Biochemist: Which surface of the target, a bacterial riboflavin kinase, does this 69-residue minibinder cover? Here are the sequences.

Target: MGHEGRDADDQDIRRQQAPDSTMRIKGKIAKGIGESGNFLDIPWVNRQLCEKLSFQPWSGTLNIVIDDGDAQQILKEKGKERLVAEQAGFCDALIFPALLNETYQCGIVLPLVPNYSATLIEIVAPIKIKETLGIEDGDEVVVDISL

Starting binder: MAFLVDPEVFEEFLRDPRNRRQLEELARERGGLTLEEAFQVLFAFYLGDFERAQRAVRSGSWREDLRRR

A model of the two together, with the target as the first chain:
């Protein structure tokens, strides 16, 4: 009966903050076709990514090609954070915190455009991933995505 | 990358046949991109500035501009 007065609130908050779901995908690094760093340098894009991922993105993306045909549909169903377009000619995107190869902080940006490739995942990070990790096009990576 | 660009912008760009021809050329030069992919390369380089991208295509300056990246 007299077990009151402990730090139960702190422990409840900690337990409530544990992630309930993640999705693991595997993909192979692919050469990008565009200048994604240029899009990431647009002020409203940079600002929203920094605010919503809690890191300053390096000016480029790591592109991977995945075999999982359901991954993007799951992301679209589960997405909670949105990059909201502030410039004419742009669409919104979904944003997900993620972890690359179990270690490196990153994020997924999924544009909500009709013709986005179903096998493409684009990753932003505070570092230049290829150079820092010494990985190349064709290498396999694992991404754990917070849903 | 098809990052964030509204497809209507691409279709508007293609209404000028000169723009289509330049994108076809860019697509071939970059290893067989689709026209949409070529547009994404061009439009991203000019940060989504439609008028600037159109001027660069009209003048042919896009070739030199993209080479410097």
């Amino acid at each position: 009966m007299g077990h009151e007065g402990r730090d139960a609130d702190d422990q409840d908050i900690r337990r409530q903050q544990a992630p309930d779901s993640t999705m693991r995908i595997k993909g192979k690094i692919a050469k990008g076709i565009g200048e994604s760093g240029n899009f990431l340098d647009i002020p409203w894009v940079n600002r929203q990514l920094c605010e919503k991922l809690s890191f300053q993105p390096w000016s480029g993306t790591l592109n991977i090609v995945i075999d999982d045909g359901d991954a993007q549909q799951i992301l679209k169903e589960k997405g909670k954070e949105r990059l909201v377009a502030e410039q004419a000619g742009f669409c919104d995107a979904l944003i997900f915190p993620a972890l690359l190869n179990e270690t490196y902080q990153c994020g997924i940006v999924l544009p909500l455009v009709p013709n986005y490739s179903a096998t493409l995942i684009e990753i932003v990070a505070p570092i230049k991933i290829k150079e820092t990790l010494g990985i190349e096009d064709g290498d396999e990576v694992v991404v754990d995505i917070s849903l | 990358m098809a990052f964030l660009v509204d497809p209507e912008v691409f279709e508007e760009f293609l209404r000028d046949p000169r723009n289509r021809r330049q994108l076809e050329e860019l697509a071939r030069e970059r290893g067989g991109l689709t026209l949409e992919e070529a547009f994404q390369v061009l439009f991203a380089f000019y940060l989504g500035d439609f008028e600037r991208a159109q001027r660069a295509v009209r003048s042919g300056s896009w070739r030199e501009d993209l080479r410097r990246r």

Structural biologist: It covers a helical stretch, parts of nearby strands and the surrounding loops. The structures and binding outcomes are all computed, not measured. Each trial mutates the best design so far, the parent.

Biochemist: Would V5→F with R69→Y be a step backward for this binder?

Structural biologist: Yes, predicted binding worsens, so the parent stays. Both are loop positions: binder V5 rests against target F39, and binder R69 forms a salt bridge with target E35. Tyrosine cannot supply that charge, and phenylalanine needs more room than valine, but the mutant has no reliable modelled placement to show which matters.

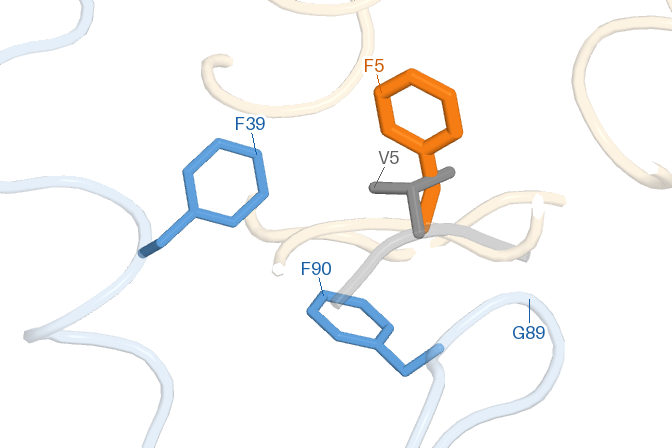
Binder V5→F near target F39, G89 and F90, with the old side chain gray, the new one orange and target residues blue. Only one of the repeated predictions is pictured each time, with dashes for its possible hydrogen bonds; only those that persist from model to model count as bonds in the text.

Biochemist: Would F43→D be a gain or a loss for binding to the target?

Structural biologist: A large predicted loss, and it is discarded. Binder F43, in helix 3, only grazes target F39, yet with aspartate the binder's position becomes uncertain. So light a contact hardly explains that. Perhaps a charge is costly beside this aromatic surface, or the ring supports the binder's own fold.

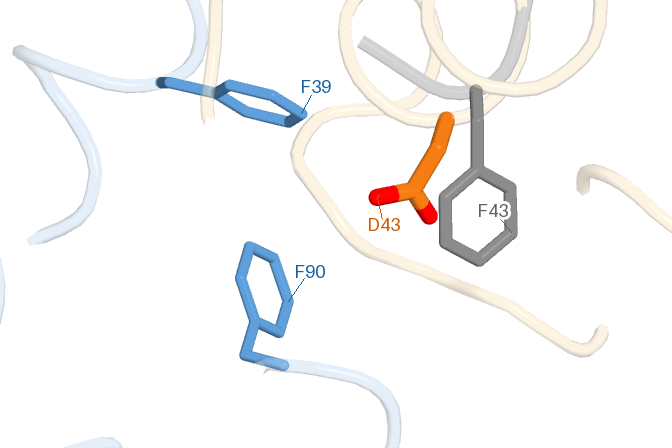
Binder F43→D beside target F39 and F90.

Biochemist: Does A2→V with F3→G make the binder–target association less stable?

Structural biologist: No, predicted stability is about the same, and the parent stays. In the binder's N-terminal loop, A2 brushes target P111 and Y116, whereas V2 meets target I33 and makes a backbone hydrogen bond to E122. Glycine gives up the contact between binder F3 and target F39, but binder M1 now lies against target F39, L40 and V109, which may compensate.

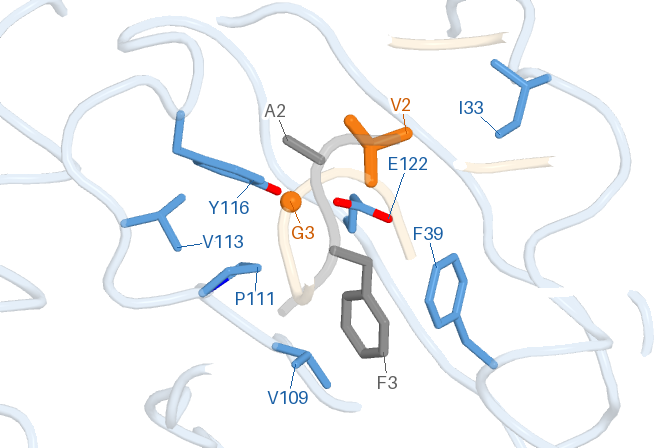
Binder A2→V and F3→G with target I33, F39, P111, Y116 and E122.

Biochemist: Would L4→F with L47→R be a step backward?

Structural biologist: No, in the prediction it is more like standing still, and neither is kept. Binder F4 retains leucine's backbone hydrogen bond with target C91 and its contacts with F90 and P111, adding V45, L83 and A93. In the loop after helix 3, binder L47 leans on target N38; arginine hydrogen-bonds to it, touches target I42 and forms a salt bridge with D41. A fuller interface need not be a better one.

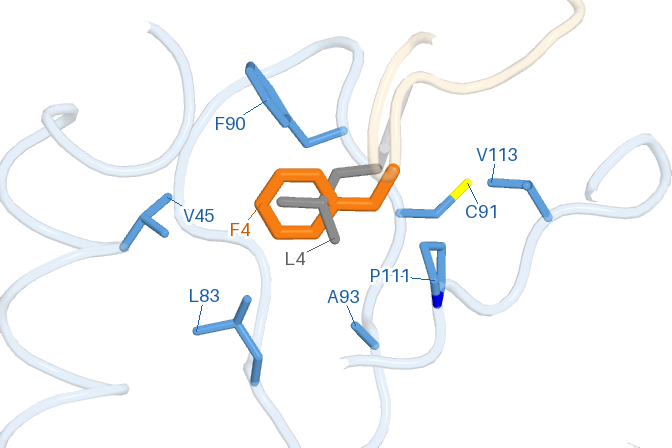
Binder L4→F among target V45, L83, F90, C91, A93 and P111.

Biochemist: Would E36→Q with L47→Q be a gain or a loss?

Structural biologist: A predicted gain, and this becomes the parent. In binder helix 3, the hydrogen bond from E36 to target N115 fades to a light touch. Binder residue 47 leaves target N38 for I42 and makes a backbone hydrogen bond to target Q87. Glutamine may suit this partly polar patch better than leucine, but the two mutations' effects cannot be separated.

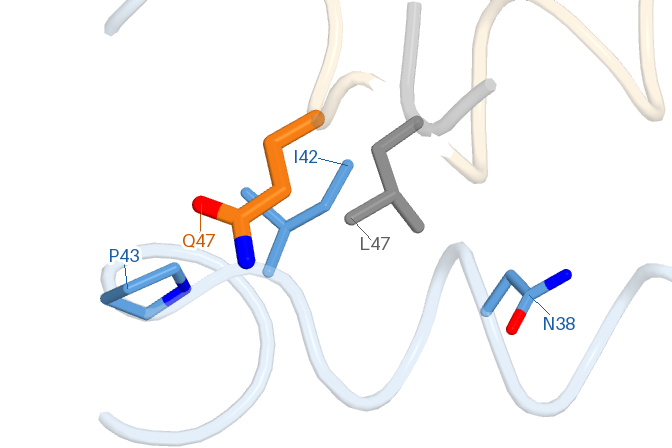
Binder L47→Q near target N38, I42 and P43.

Biochemist: Does L4→M with A44→V make the association less stable?

Structural biologist: Yes, much less stable in the prediction, so both are dropped. In the parent, binder L4 contacts target L83 and F90 and bonds to the C91 backbone, while binder A44, in helix 3, sits against target F39. The mutant cannot be placed with confidence. Branched valine may crowd the space alanine fills, though this pair cannot establish that.

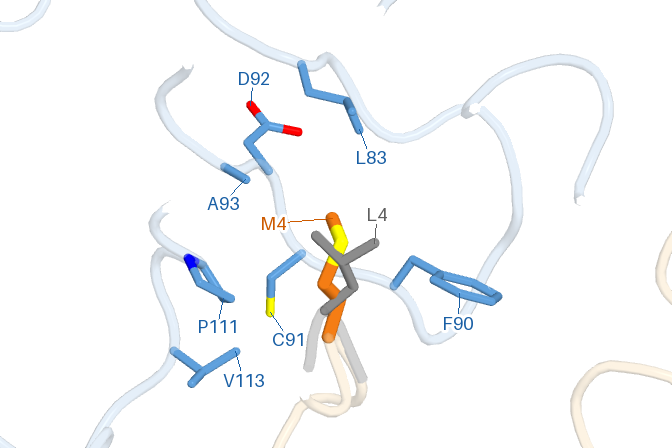
Binder L4→M with target L83, F90, C91 and P111.

Biochemist: Would R69→K set the binder back?

Structural biologist: No, predicted binding stands about still, and arginine stays. In this parent the binder's last residue has no stable partner, and lysine only skims target N38. Binder F3 also loses contact with target L40. Swapping one positive side chain for another at a loosely engaged terminus seems to matter little.

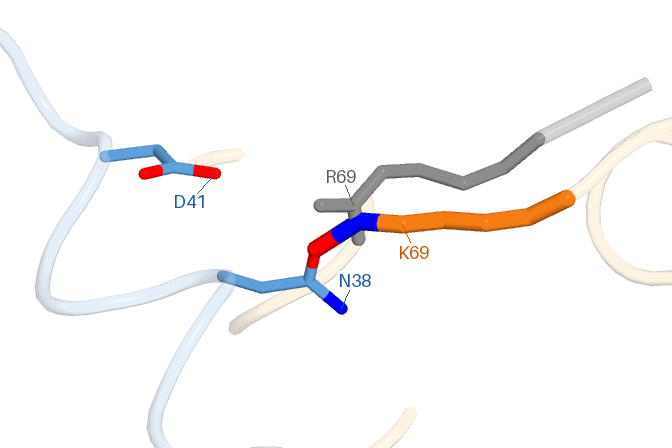
Binder R69→K near target N38 and D41.

Biochemist: Would F3→E with L4→V be a gain or a loss for binding?

Structural biologist: A predicted loss, so the parent is unchanged. Binder F3 occupies a hydrophobic patch of target F39, L40, V109 and P111, whereas glutamate lies against target Y116. Binder V4 keeps the backbone bond with target C91 and touches F90 and P111, but no longer reaches L83. New contacts from binder M1 to target F39 and binder F43 to target G89 apparently do not make up the difference.

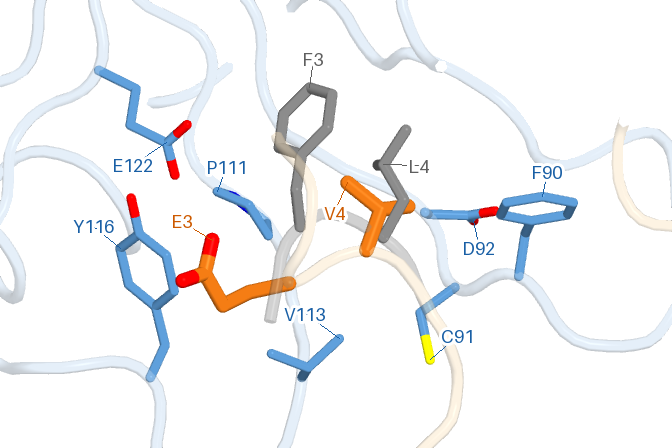
Binder F3→E and L4→V with target F90, C91, P111 and Y116.

Biochemist: Does L4→V with F43→W make the association less stable?

Structural biologist: Yes, the modelled association is less stable, and neither is kept. Binder V4 again holds target C91 and loses L83. Binder F43 touches target F90 in this parent; tryptophan also spreads onto target F39 and G89, and binder M1 gains a backbone hydrogen bond to target E35. Valine's short reach is a plausible weakness in both trials, though neither isolates it.

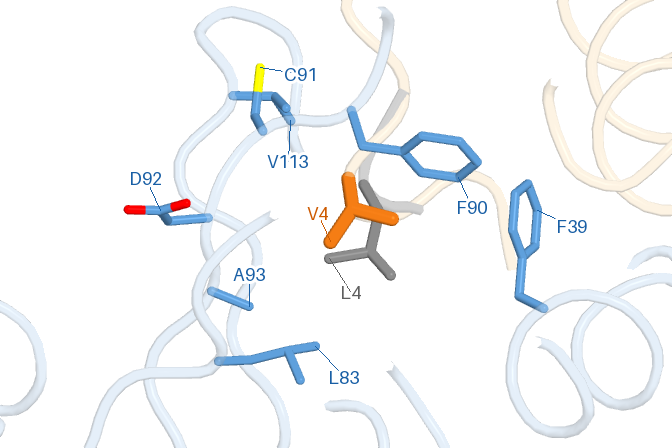
Binder L4→V with target F39, L83, F90 and C91.

Biochemist: Would G48→F be a step backward?

Structural biologist: Yes, predicted binding worsens greatly, so glycine stays. Binder G48, in the loop after helix 3, makes a backbone hydrogen bond to target Q87, and the mutant has no dependable binding arrangement. Glycine permits close approach and unusual backbone angles, either of which a bulky ring could prevent.

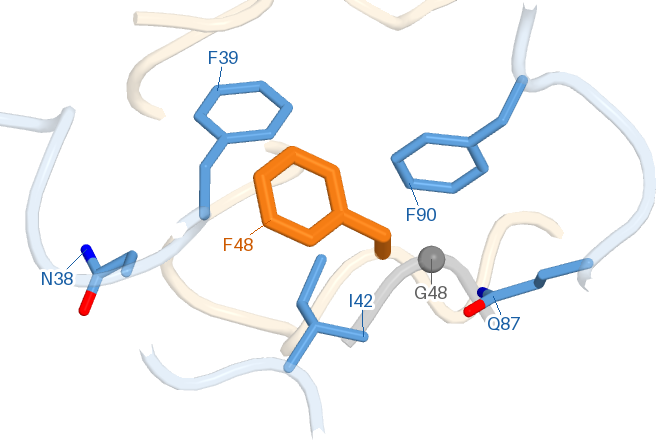
Binder G48→F near target N38, I42, Q87 and F90.

Biochemist: Would L4→M with Q47→R be a gain or a loss?

Structural biologist: Neither one, by prediction, and the parent stays. Binder M4 keeps target L83 and the C91 bond, leaves F90, and reaches F39, W44, D92, A93 and P111. Binder R47 keeps target I42 and Q87 and adds P43. Among other shifts, binder R30 gains a salt bridge with target E35 while binder G48 loses its bond to target Q87. Methionine is tolerated here, which casts suspicion on A44→V in the earlier pair.

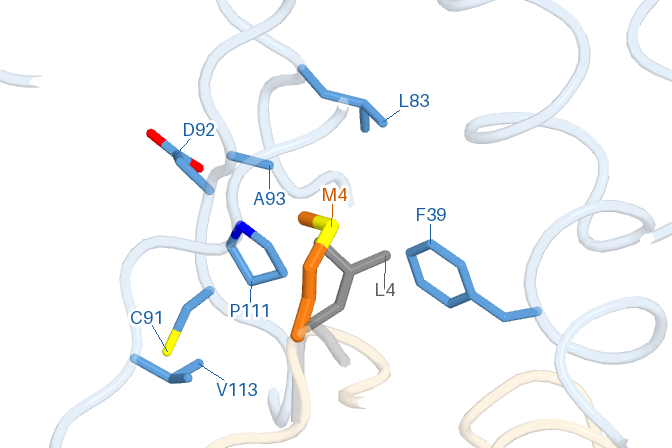
Binder L4→M among target F39, L83, C91, D92, A93 and P111.

Biochemist: Does F3→G alone make the association less stable?

Structural biologist: No, it is predicted to become more stable, and this is the new parent. The ring's contacts with target F39, L40, V109 and P111 give way to faint ones with P111, V113 and Y116, and binder P7 leaves target P114. However, binder M1 settles onto target F39 and L40, with a backbone hydrogen bond to S36. Removing the ring may let flexible methionine fit that patch. The earlier, neutral trial also carried A2→V and had a different parent, so context seems to matter.

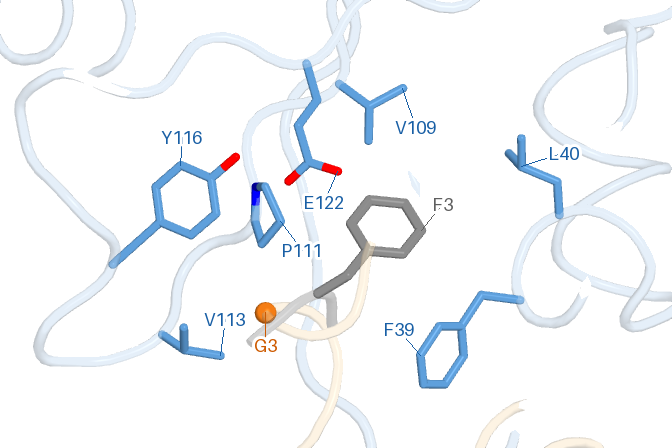
Binder F3→G with target F39, L40, V109, P111 and Y116.

Biochemist: Would D6→K with V41→I be a step backward?

Structural biologist: No, a predicted step forward, and both are carried on. In the binder's N-terminal loop, K6 preserves aspartate's backbone hydrogen bond with target G89 and contact with C91, and adds F90, plausibly through its long hydrocarbon stem. In helix 3, binder residue 41 touches target I33 before and after, while binder L33 loses its contact there. Either mutation could be responsible.

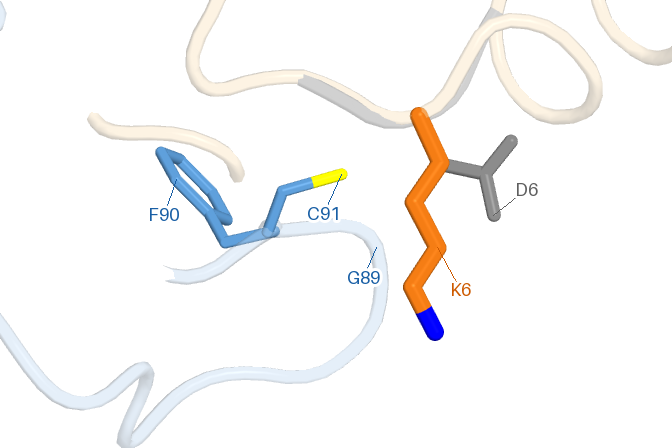
Binder D6→K beside target G89, F90 and C91.

Biochemist: Would Q47→L with G48→I be a gain or a loss?

Structural biologist: A large predicted loss, and both are rejected. In the parent, both binder residues make backbone hydrogen bonds to target Q87, and Q47 also meets target I42. The mutant's placement is uncertain. Leucine already occupies position 47 in the starting binder, whereas G48→F alone fares badly, so losing glycine is the likelier cause.

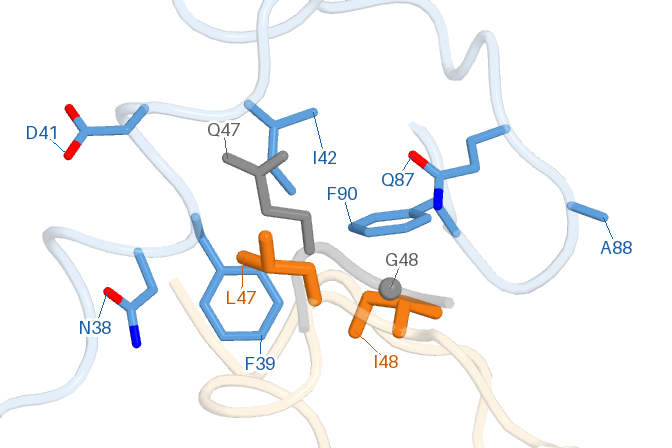
Binder Q47→L and G48→I near target N38, I42, Q87 and A88.

Biochemist: Does P7→S make the association less stable?

Structural biologist: Yes, computed stability falls, so proline stays. Binder P7, in helix 1, rests on target V113, while serine finds no lasting partner. Proline offers a nonpolar ring and a restrained backbone, and either might help hold the preceding loop against the target.

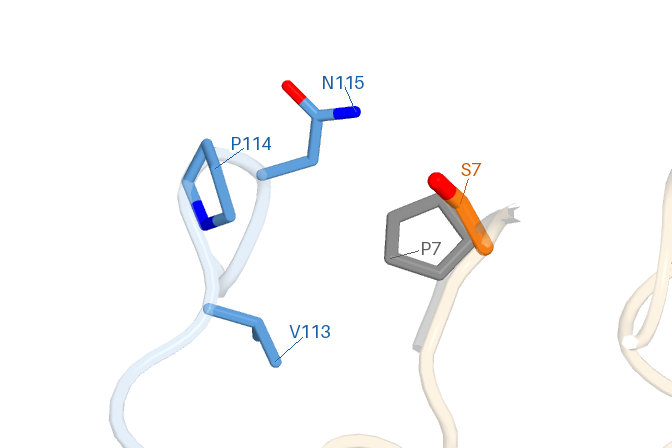
Binder P7→S near target V113, P114 and N115.

Biochemist: Would M1→W with Q47→D be a step backward?

Structural biologist: Yes, a long step backward in predicted binding, and neither is kept. Binder M1 nestles among target S36, F39, L40, T61 and V109, with backbone hydrogen bonds to S36 and E122; binder Q47 engages target I42 and Q87. No trustworthy arrangement emerges for the mutant. Tryptophan may be too bulky, or aspartate may be repelled by target D41.

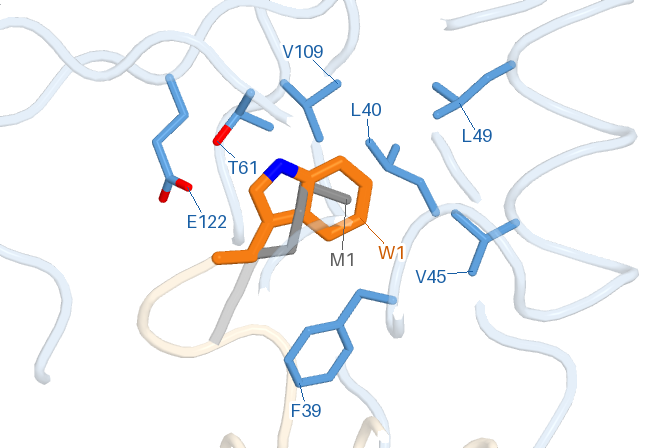
Binder M1→W among target F39, L40, T61, V109 and E122.

Biochemist: Would A44→R be a gain or a loss?

Structural biologist: A large predicted loss, so alanine stays. Binder A44 lies against target E35 and F39. Arginine leaves F39, stretches along target I33, E35 and S36, and hydrogen-bonds to the G34 backbone. Binder L4 and Q47 gain contacts, but binder M1 no longer nestles against target S36, and binder A2 lets go of target E35. Alongside the valine trial, this suggests that position 44 needs a small side chain.

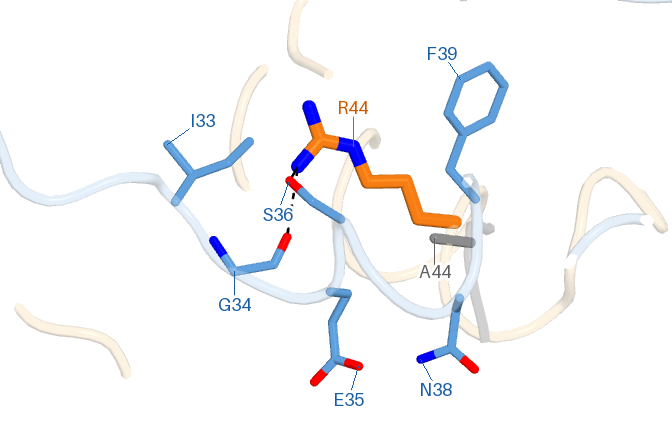
Binder A44→R with target I33, G34, E35, S36 and F39.

Biochemist: Does Q40→A make the association less stable?

Structural biologist: No, the predicted association becomes more stable, and alanine is kept. Binder Q40, in helix 3, lightly brushes target I33, E35 and F39; alanine brushes only F39. Elsewhere, binder L4 reaches target F39, binder L33 regains target I33, and binder R30 forms a salt bridge with target E35, although binder M1 and A2 lose their links to target S36 and E35. Trimming a poorly engaged polar side chain may let its neighbours seat better.

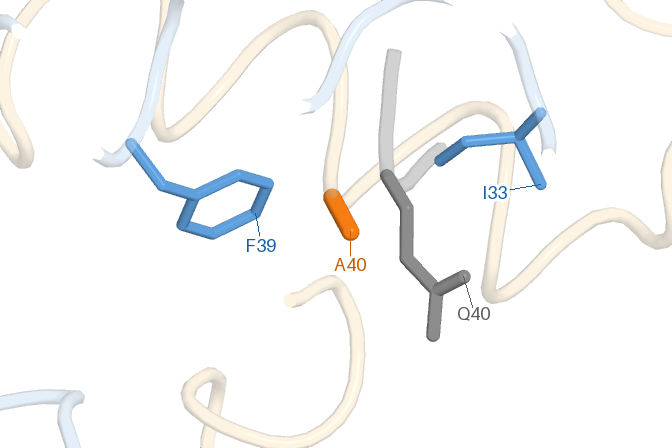
Binder Q40→A near target I33 and F39.

Biochemist: Which design is best overall?

Structural biologist: The one carrying F3→G, D6→K, E36→Q, Q40→A, V41→I and L47→Q. It is predicted to bind far better than the starting binder, with a confidently modelled interface.

Final binder: MAGLVKPEVFEEFLRDPRNRRQLEELARERGGLTLQEAFAILFAFYQGDFERAQRAVRSGSWREDLRRR

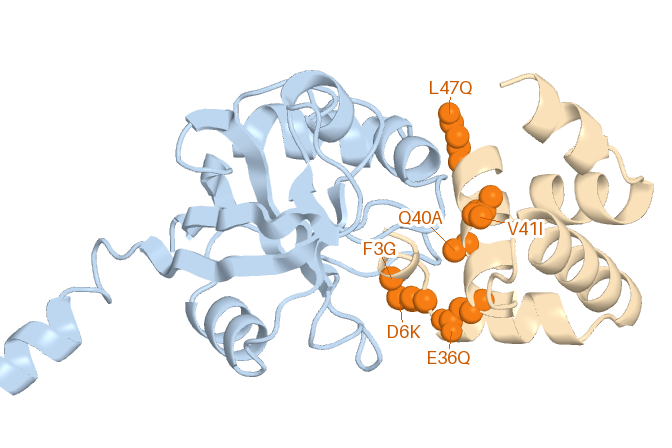
The final complex, with the target pale blue, the binder pale orange and side chains that differ from the start as orange spheres.

Biochemist: So what does this target want from a binder?

Structural biologist: The predictions favor an N-terminal loop that combines hydrophobic contact with backbone pairing. Binder M1 covers target F39, L40, T61 and V109, apparently helped by glycine at position 3. Binder L4 and K6 bond to the backbones of target C91 and G89, with binder V5 against target F39 and F90. Position 4 seems to need a nonpolar side chain long enough to reach target L83, and position 7 does better with proline than serine.

In the binder's helix 3, they favor alanine at 40 and 44, a hydrophobic residue at 41 against target I33, and phenylalanine at 43 against target F90. Beyond it, binder Q47 and G48 suit the approach to target Q87. Binder R30 and R69 pair with target E35, though the value of those salt bridges is not isolated.

They argue against aspartate at binder position 43 and larger residues at 44 or 48. Valine at 4, tryptophan at 1 and aspartate at 47 also look unfavorable, but that evidence comes only from paired mutations.